# Nanobody edits against a Listeria helix-hairpin-helix protein

The surface that the nanobody covers is made of helical segments and their adjoining loops, where acidic side chains lie beside hydrophobic ones. It belongs to a helix-hairpin-helix domain-containing protein from Listeria, and the sequence shown may be just one domain of it.

Target: MLTNLILLPGIGKKMVLMIIEIGIEEVADLWGRNPLVLYEDTCDMRGERMDPCVLYTYRCAVYVAETDVAEQVVE

Starting nanobody: DVQLVESGGGVVQPGGSLRLSCVASGYTSSIFTMGWYRQAPGKEREKVAHIVSNGNTYYADSAKGRFTISRDESKNTVYLQMNSLRPEDTAAYYCRAKIRGTGYEYWGQGTLVTVSS

Numbering runs sequentially along each chain and follows no antibody scheme. All structures and outcomes here come from computational prediction, and none has been checked by experiment. Each round edits the incumbent, the best design so far, and is compared with it. The first incumbent is the starting nanobody, which the prediction cannot place on the target with confidence.

## Round 1: F32P/G101K

With F32P in CDR1 and G101K in CDR3, predicted affinity falls. Proline replaces an aromatic ring and constrains the backbone, while lysine adds positive charge where there was a flexible glycine. Neither design has a reliable pose, so contacts cannot explain the loss, and both edits are dropped.

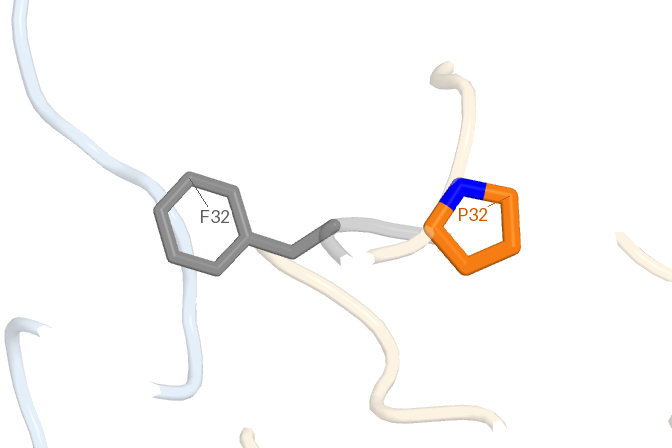
F32P, with the old binder laid onto the new pose, the old side chain gray and the new one orange; target residues are blue in close-ups, but none is near enough to draw here. The close-ups each come from a single predicted structure, whose polar contacts are dashed; only those that persist from model to model count as bonds in the text.

## Round 2: R100S

R100S in CDR3 leaves predicted affinity about the same. A long, charged side chain gives way to a small hydroxyl, but the binder's placement remains uncertain and no contacts can be assigned. The incumbent keeps R100.

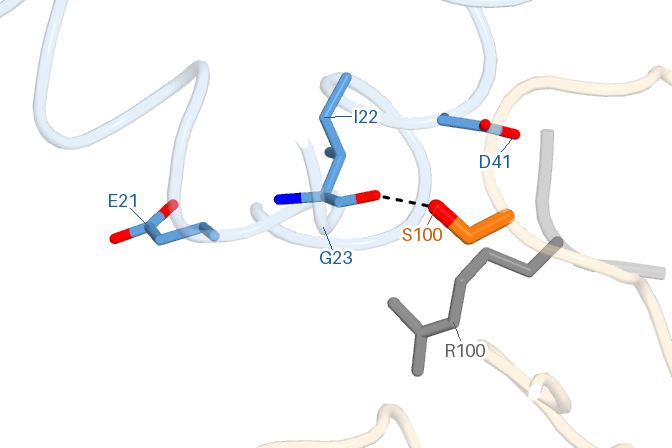
R100S beside target E21, I22, G23 and D41.

## Round 3: V52Y/T102I

Pairing V52Y in CDR2 with T102I in CDR3 lowers predicted affinity. Both edits add hydrophobic surface, yet no dependable pose emerges to show where it would go. Neither is kept.

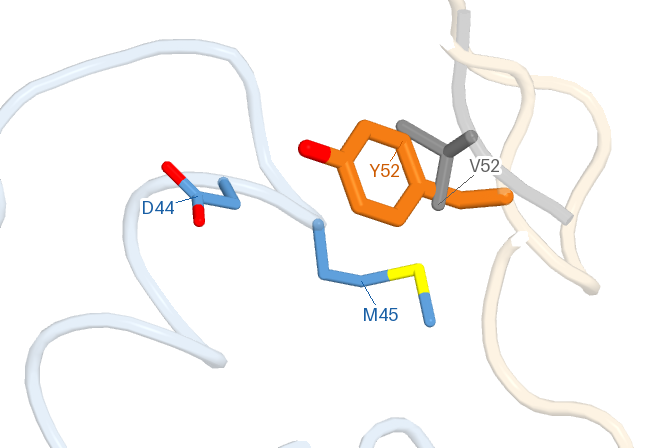
V52Y near target D44 and M45.

## Round 4: T33H/T102F

T33H in CDR1 and T102F in CDR3 together decrease predicted affinity. Two small threonines become bulkier rings. The complex is still too uncertain to suggest a cause, and the starting design stays.

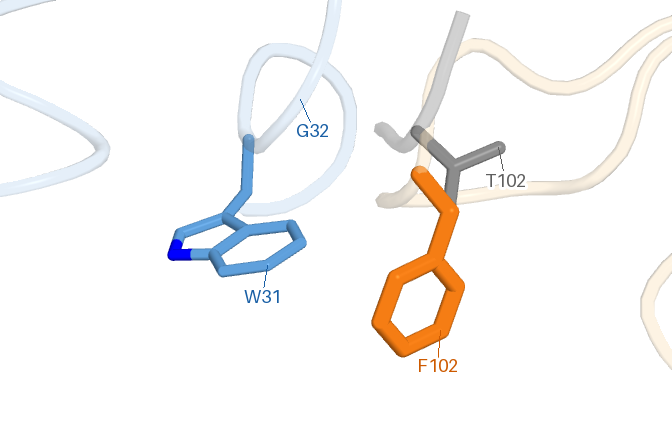
T102F, with the old binder laid onto the new pose, near target W31 and G32.

## Round 5: F32Y/G101R

Predicted affinity falls with F32Y/G101R. The binder gains a hydroxyl on its CDR1 ring and a positive charge in CDR3, without settling into a trustworthy pose. As in round 1, a basic residue at 101 is part of an unhelpful pair, though its own effect is unknown. Both edits are discarded.

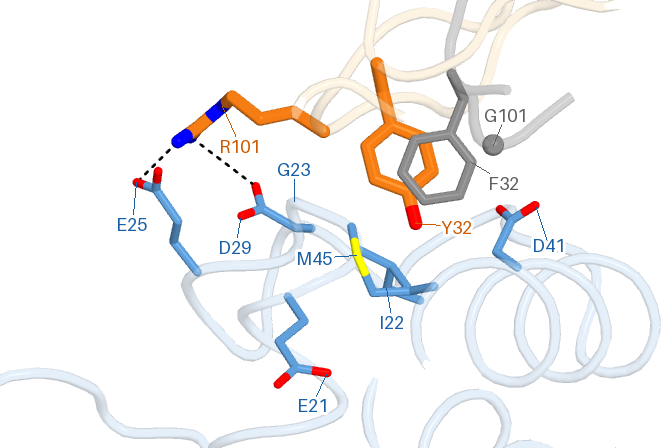
F32Y and G101R with target residues including I22, G23, D41 and M45.

## Round 6: F32V/G101Y

With F32V/G101Y, predicted affinity rises, and the binder takes up a confident pose. Its Y101 packs against target I22, G23, I24 and R33 and hydrogen-bonds to the backbone of I22 and G23. The main chain of Y101 also bonds to target D41. In CDR1, the binder's V32 rests against target M45.

Tyrosine seems well matched to this spot, with a ring to cover nonpolar surface and a hydroxyl to meet exposed backbone. The edits arrive together, however, so the gain belongs to the pair. Both enter the incumbent.

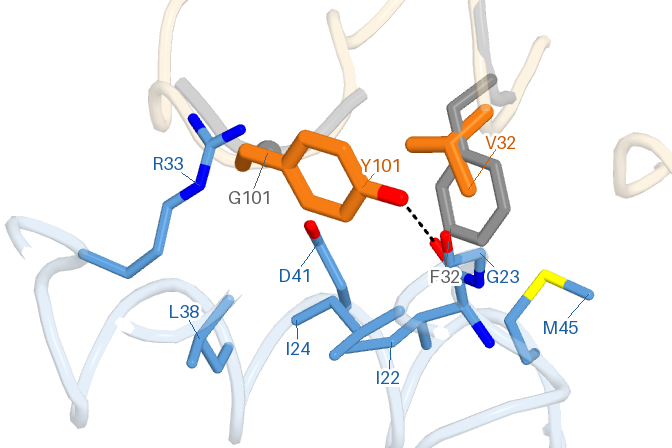
G101Y and F32V with target residues including I22, G23, I24, R33, D41 and M45.

## Round 7: T33Q/N56L

T33Q in CDR1 with N56L in CDR2 makes predicted affinity fall sharply. In the incumbent, T33 only grazes target D44, and N56 is similarly marginal against target M45. After the edits, no reliable pose remains. Such light contacts do little to explain so large a loss, although the longer glutamine may not fit beside D44. The incumbent is unchanged.

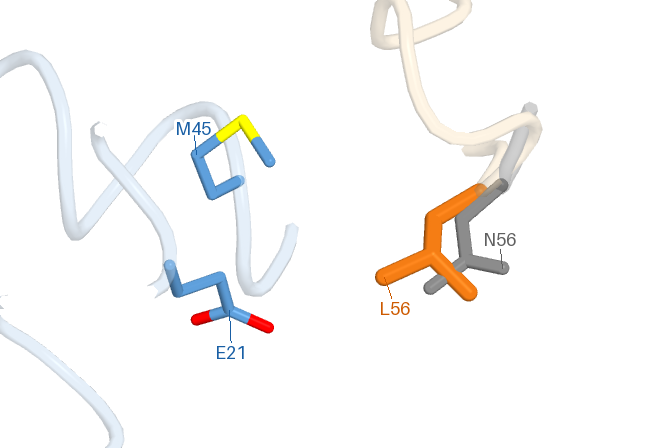
N56L, with the variant laid onto the earlier pose, near target E21 and M45.

## Round 8: S53W/R100V

A large decrease in predicted affinity follows S53W/R100V. The binder's S53, in CDR2, lies just within reach of target M45, and its R100 hydrogen-bonds to the backbone of target I22. The variant can no longer be placed with confidence. Tryptophan may crowd the edge of the site, and valine has no side-chain donor to stand in for arginine, but the two effects cannot be separated. Neither edit is kept.

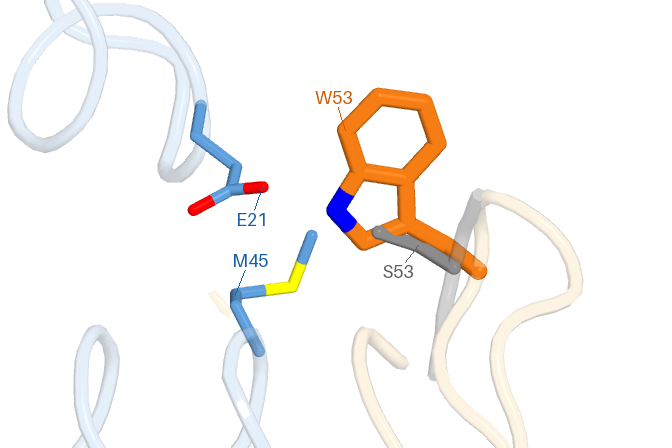
S53W, with the variant laid onto the earlier pose, near target E21 and M45.

## Round 9: Y58R/T102I

Predicted affinity drops steeply with Y58R/T102I. In the incumbent, Y58 of CDR2 lies against target M45, R46 and G47 and hydrogen-bonds to the M45 backbone, whereas T102 merely brushes target V37. The variant has no dependable pose. Arginine removes the ring and could put a positive charge beside target R46, which makes it a plausible cause, though T102I also appears in the loss of round 3. Both edits are set aside.

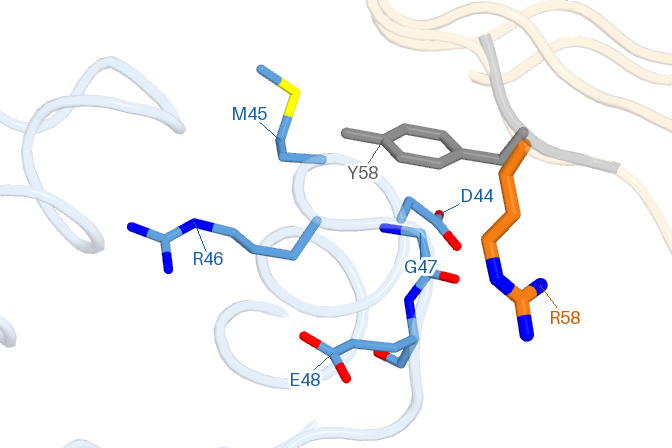
Y58R, with the variant laid onto the earlier pose, beside target D44, M45, R46, G47 and E48.

## Round 10: Y101G/T102S

Y101G/T102S, both in CDR3, lowers predicted affinity by a wide margin, and the pose becomes uncertain. Glycine removes the side chain that spans target I22, G23, I24 and R33. Serine only trims a methyl group from a residue in faint contact with target V37. The missing tyrosine is the likelier cause, and the incumbent stays.

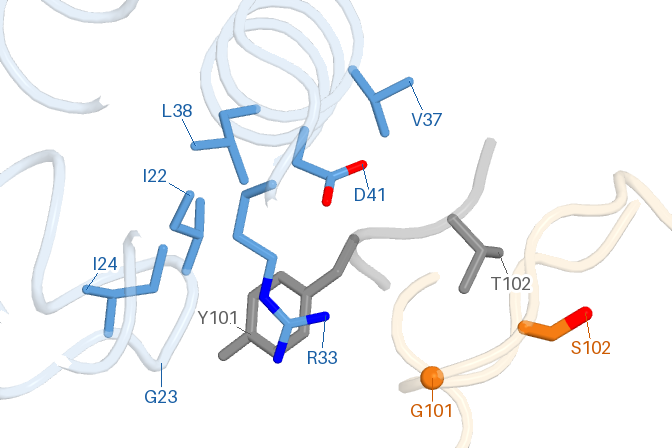
Y101G and T102S, with the variant laid onto the earlier pose, by target residues including I22, G23, R33 and V37.

## Round 11: T33A/Y101G

With T33A/Y101G, predicted affinity falls heavily, and again there is no reliable pose. Alanine removes the binder's hydroxyl near target D44, while glycine gives up the tyrosine's packing and its bonds to the target backbone. Two similar losses that share Y101G point toward the tyrosine, although neither isolates it. These edits are dropped too.

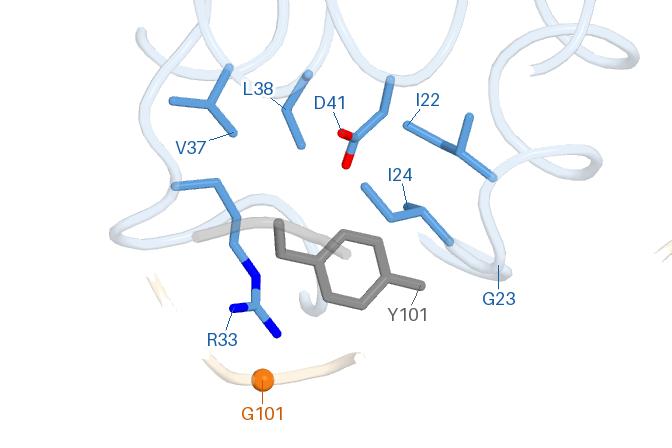
Y101G, with the variant laid onto the earlier pose, by target residues including I22, G23, I24, R33 and D41.

## Round 12: V32F/K98R

V32F in CDR1 and K98R in CDR3 increase predicted affinity. The binder's K98 already forms salt bridges with target D41 and D44. R98 keeps these, packs against target E40 and D41, and hydrogen-bonds to the E40 backbone. Its broad guanidinium group probably suits a cluster of acids because it can donate hydrogen bonds in several directions.

The restored F32 reaches target I22 and D41 as well as M45, the only partner of valine. Either edit could account for the gain, and both are carried forward.

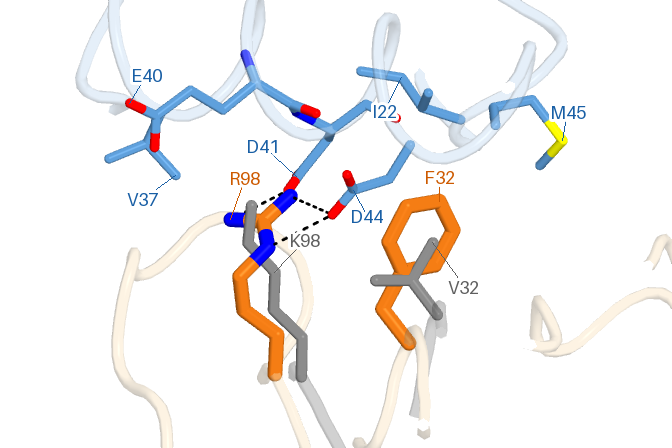
K98R and V32F with target I22, V37, E40, D41, D44 and M45.

## Round 13: Y101E

On its own, Y101E decreases predicted affinity. The tyrosine's packing and hydrogen bonds around target I22, G23, I24, R33 and D41 disappear, and glutamate makes only glancing contact with target V37. The binder's T33 gains a hydrogen bond to target D44, which does not make up the difference.

This single edit shows that the prediction prefers tyrosine here. Glutamate has no ring to cover the patch, and its charge may be unwelcome near target D41. The incumbent keeps Y101.

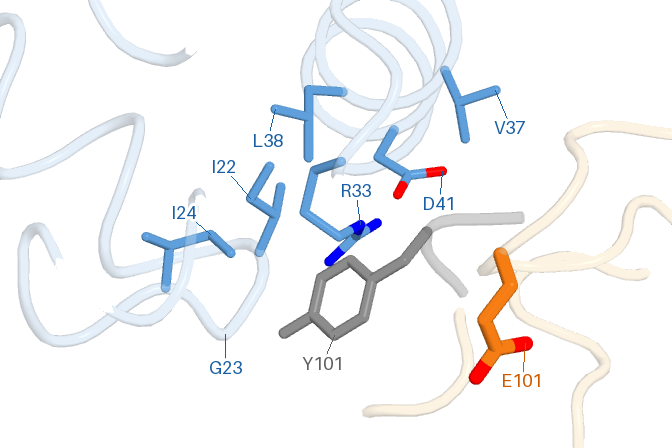
Y101E with target residues including I22, G23, I24, R33, V37 and D41.

## Round 14: F32N

Predicted affinity rises with F32N in CDR1. The phenylalanine packs against target I22, D41 and M45, while asparagine only skims D41, D44 and M45.

The new contacts form elsewhere on the binder. T33 hydrogen-bonds to target D44, V52 packs against the same residue, and R98 adds a salt bridge to target E40. The binder's R100 loses its bond to the target I22 backbone. A smaller, polar residue at 32 may let its neighbours sit better against the acidic helix. F32N joins the incumbent.

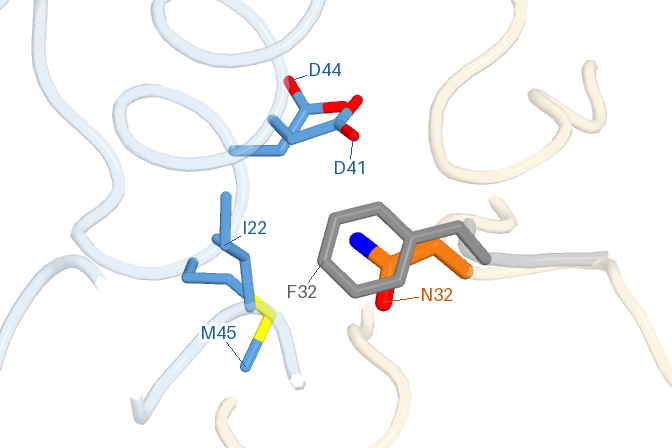
F32N with target I22, D41, D44 and M45.

## Round 15: N32F/T33S

N32F/T33S, both in CDR1, brings a large fall in predicted affinity. The binder's F32 once more packs against target I22, D41 and M45. S33 keeps the hydrogen bond to target D44 but loses threonine's packing there. Elsewhere, the binder's R96 gains a salt bridge with D44 and its R100 regains the bond to the I22 backbone, so added contacts need not mean a better prediction.

N32F undoes round 14, but this loss is larger than that gain, suggesting that threonine's methyl group also matters. Neither edit is kept.

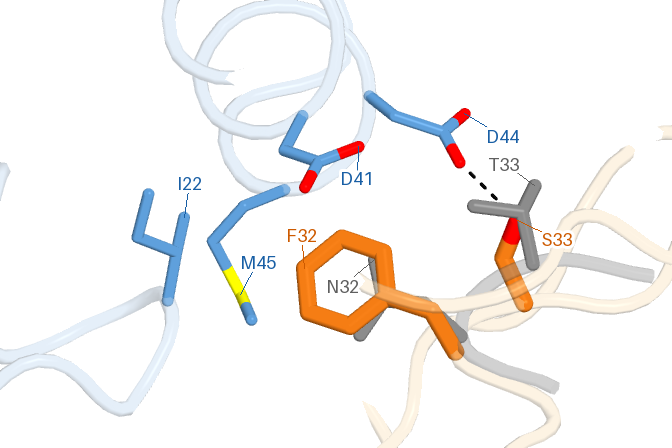
N32F and T33S with target I22, D41, D44 and M45.

## Round 16: R98K/Y101G

With R98K/Y101G in CDR3, predicted affinity decreases sharply. The binder's K98 still pairs with target D41 and D44 but loses both the salt bridge and the packing with E40. G101 retains only the main-chain bond to D41, giving up the contacts with target I22, G23, I24 and R33. A pose survives, but both parts of the CDR3 interface are thinner, and the loss cannot be divided between them. The incumbent stands.

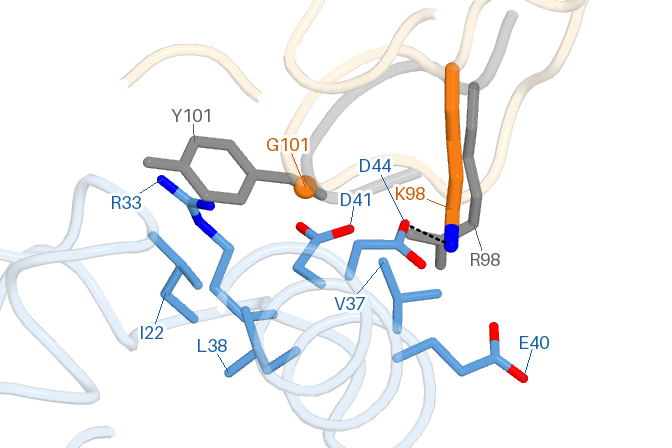
Y101G and R98K with target residues including I22, R33, E40, D41 and D44.

## The design with F32N/K98R/G101Y

The best design overall comes from round 14 and carries F32N/K98R/G101Y. Its predicted affinity is far higher than that of the start, although the modelled interface is only moderately confident.

Final nanobody: DVQLVESGGGVVQPGGSLRLSCVASGYTSSINTMGWYRQAPGKEREKVAHIVSNGNTYYADSAKGRFTISRDESKNTVYLQMNSLRPEDTAAYYCRARIRYTGYEYWGQGTLVTVSS

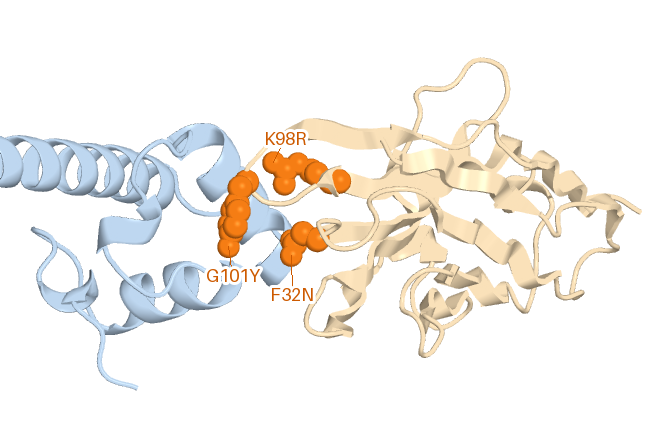
The whole final complex, with the target pale blue, the binder pale orange and the side chains that differ from the start as orange spheres.

## What the target wants from a binder

The predictions favor a tyrosine at binder position 101, covering target I22, I24 and R33 and bonding to the backbone of I22 and G23. At 98 they favor a positive side chain facing target E40, D41 and D44. Arginine reaches more of this cluster than lysine, though the two are never compared in isolation.

Around target D44, the favored arrangement is a small, polar asparagine at binder position 32 and a threonine at 33 that both packs and hydrogen-bonds. CDR2 completes the interface. Its H50 bonds to the target D44 backbone, V52 packs against D44 and M45, and N54 against M45, while Y58 covers M45 through G47 and bonds to the M45 backbone. Only indirect evidence supports these CDR2 residues, since none is edited alone.

The predictions disfavor glutamate at 101 and, in the final setting, phenylalanine at 32. Glycine at 101, arginine at 58, tryptophan at 53 and replacements for T33 are also best avoided, with the caution that each is seen to lose only alongside a second edit.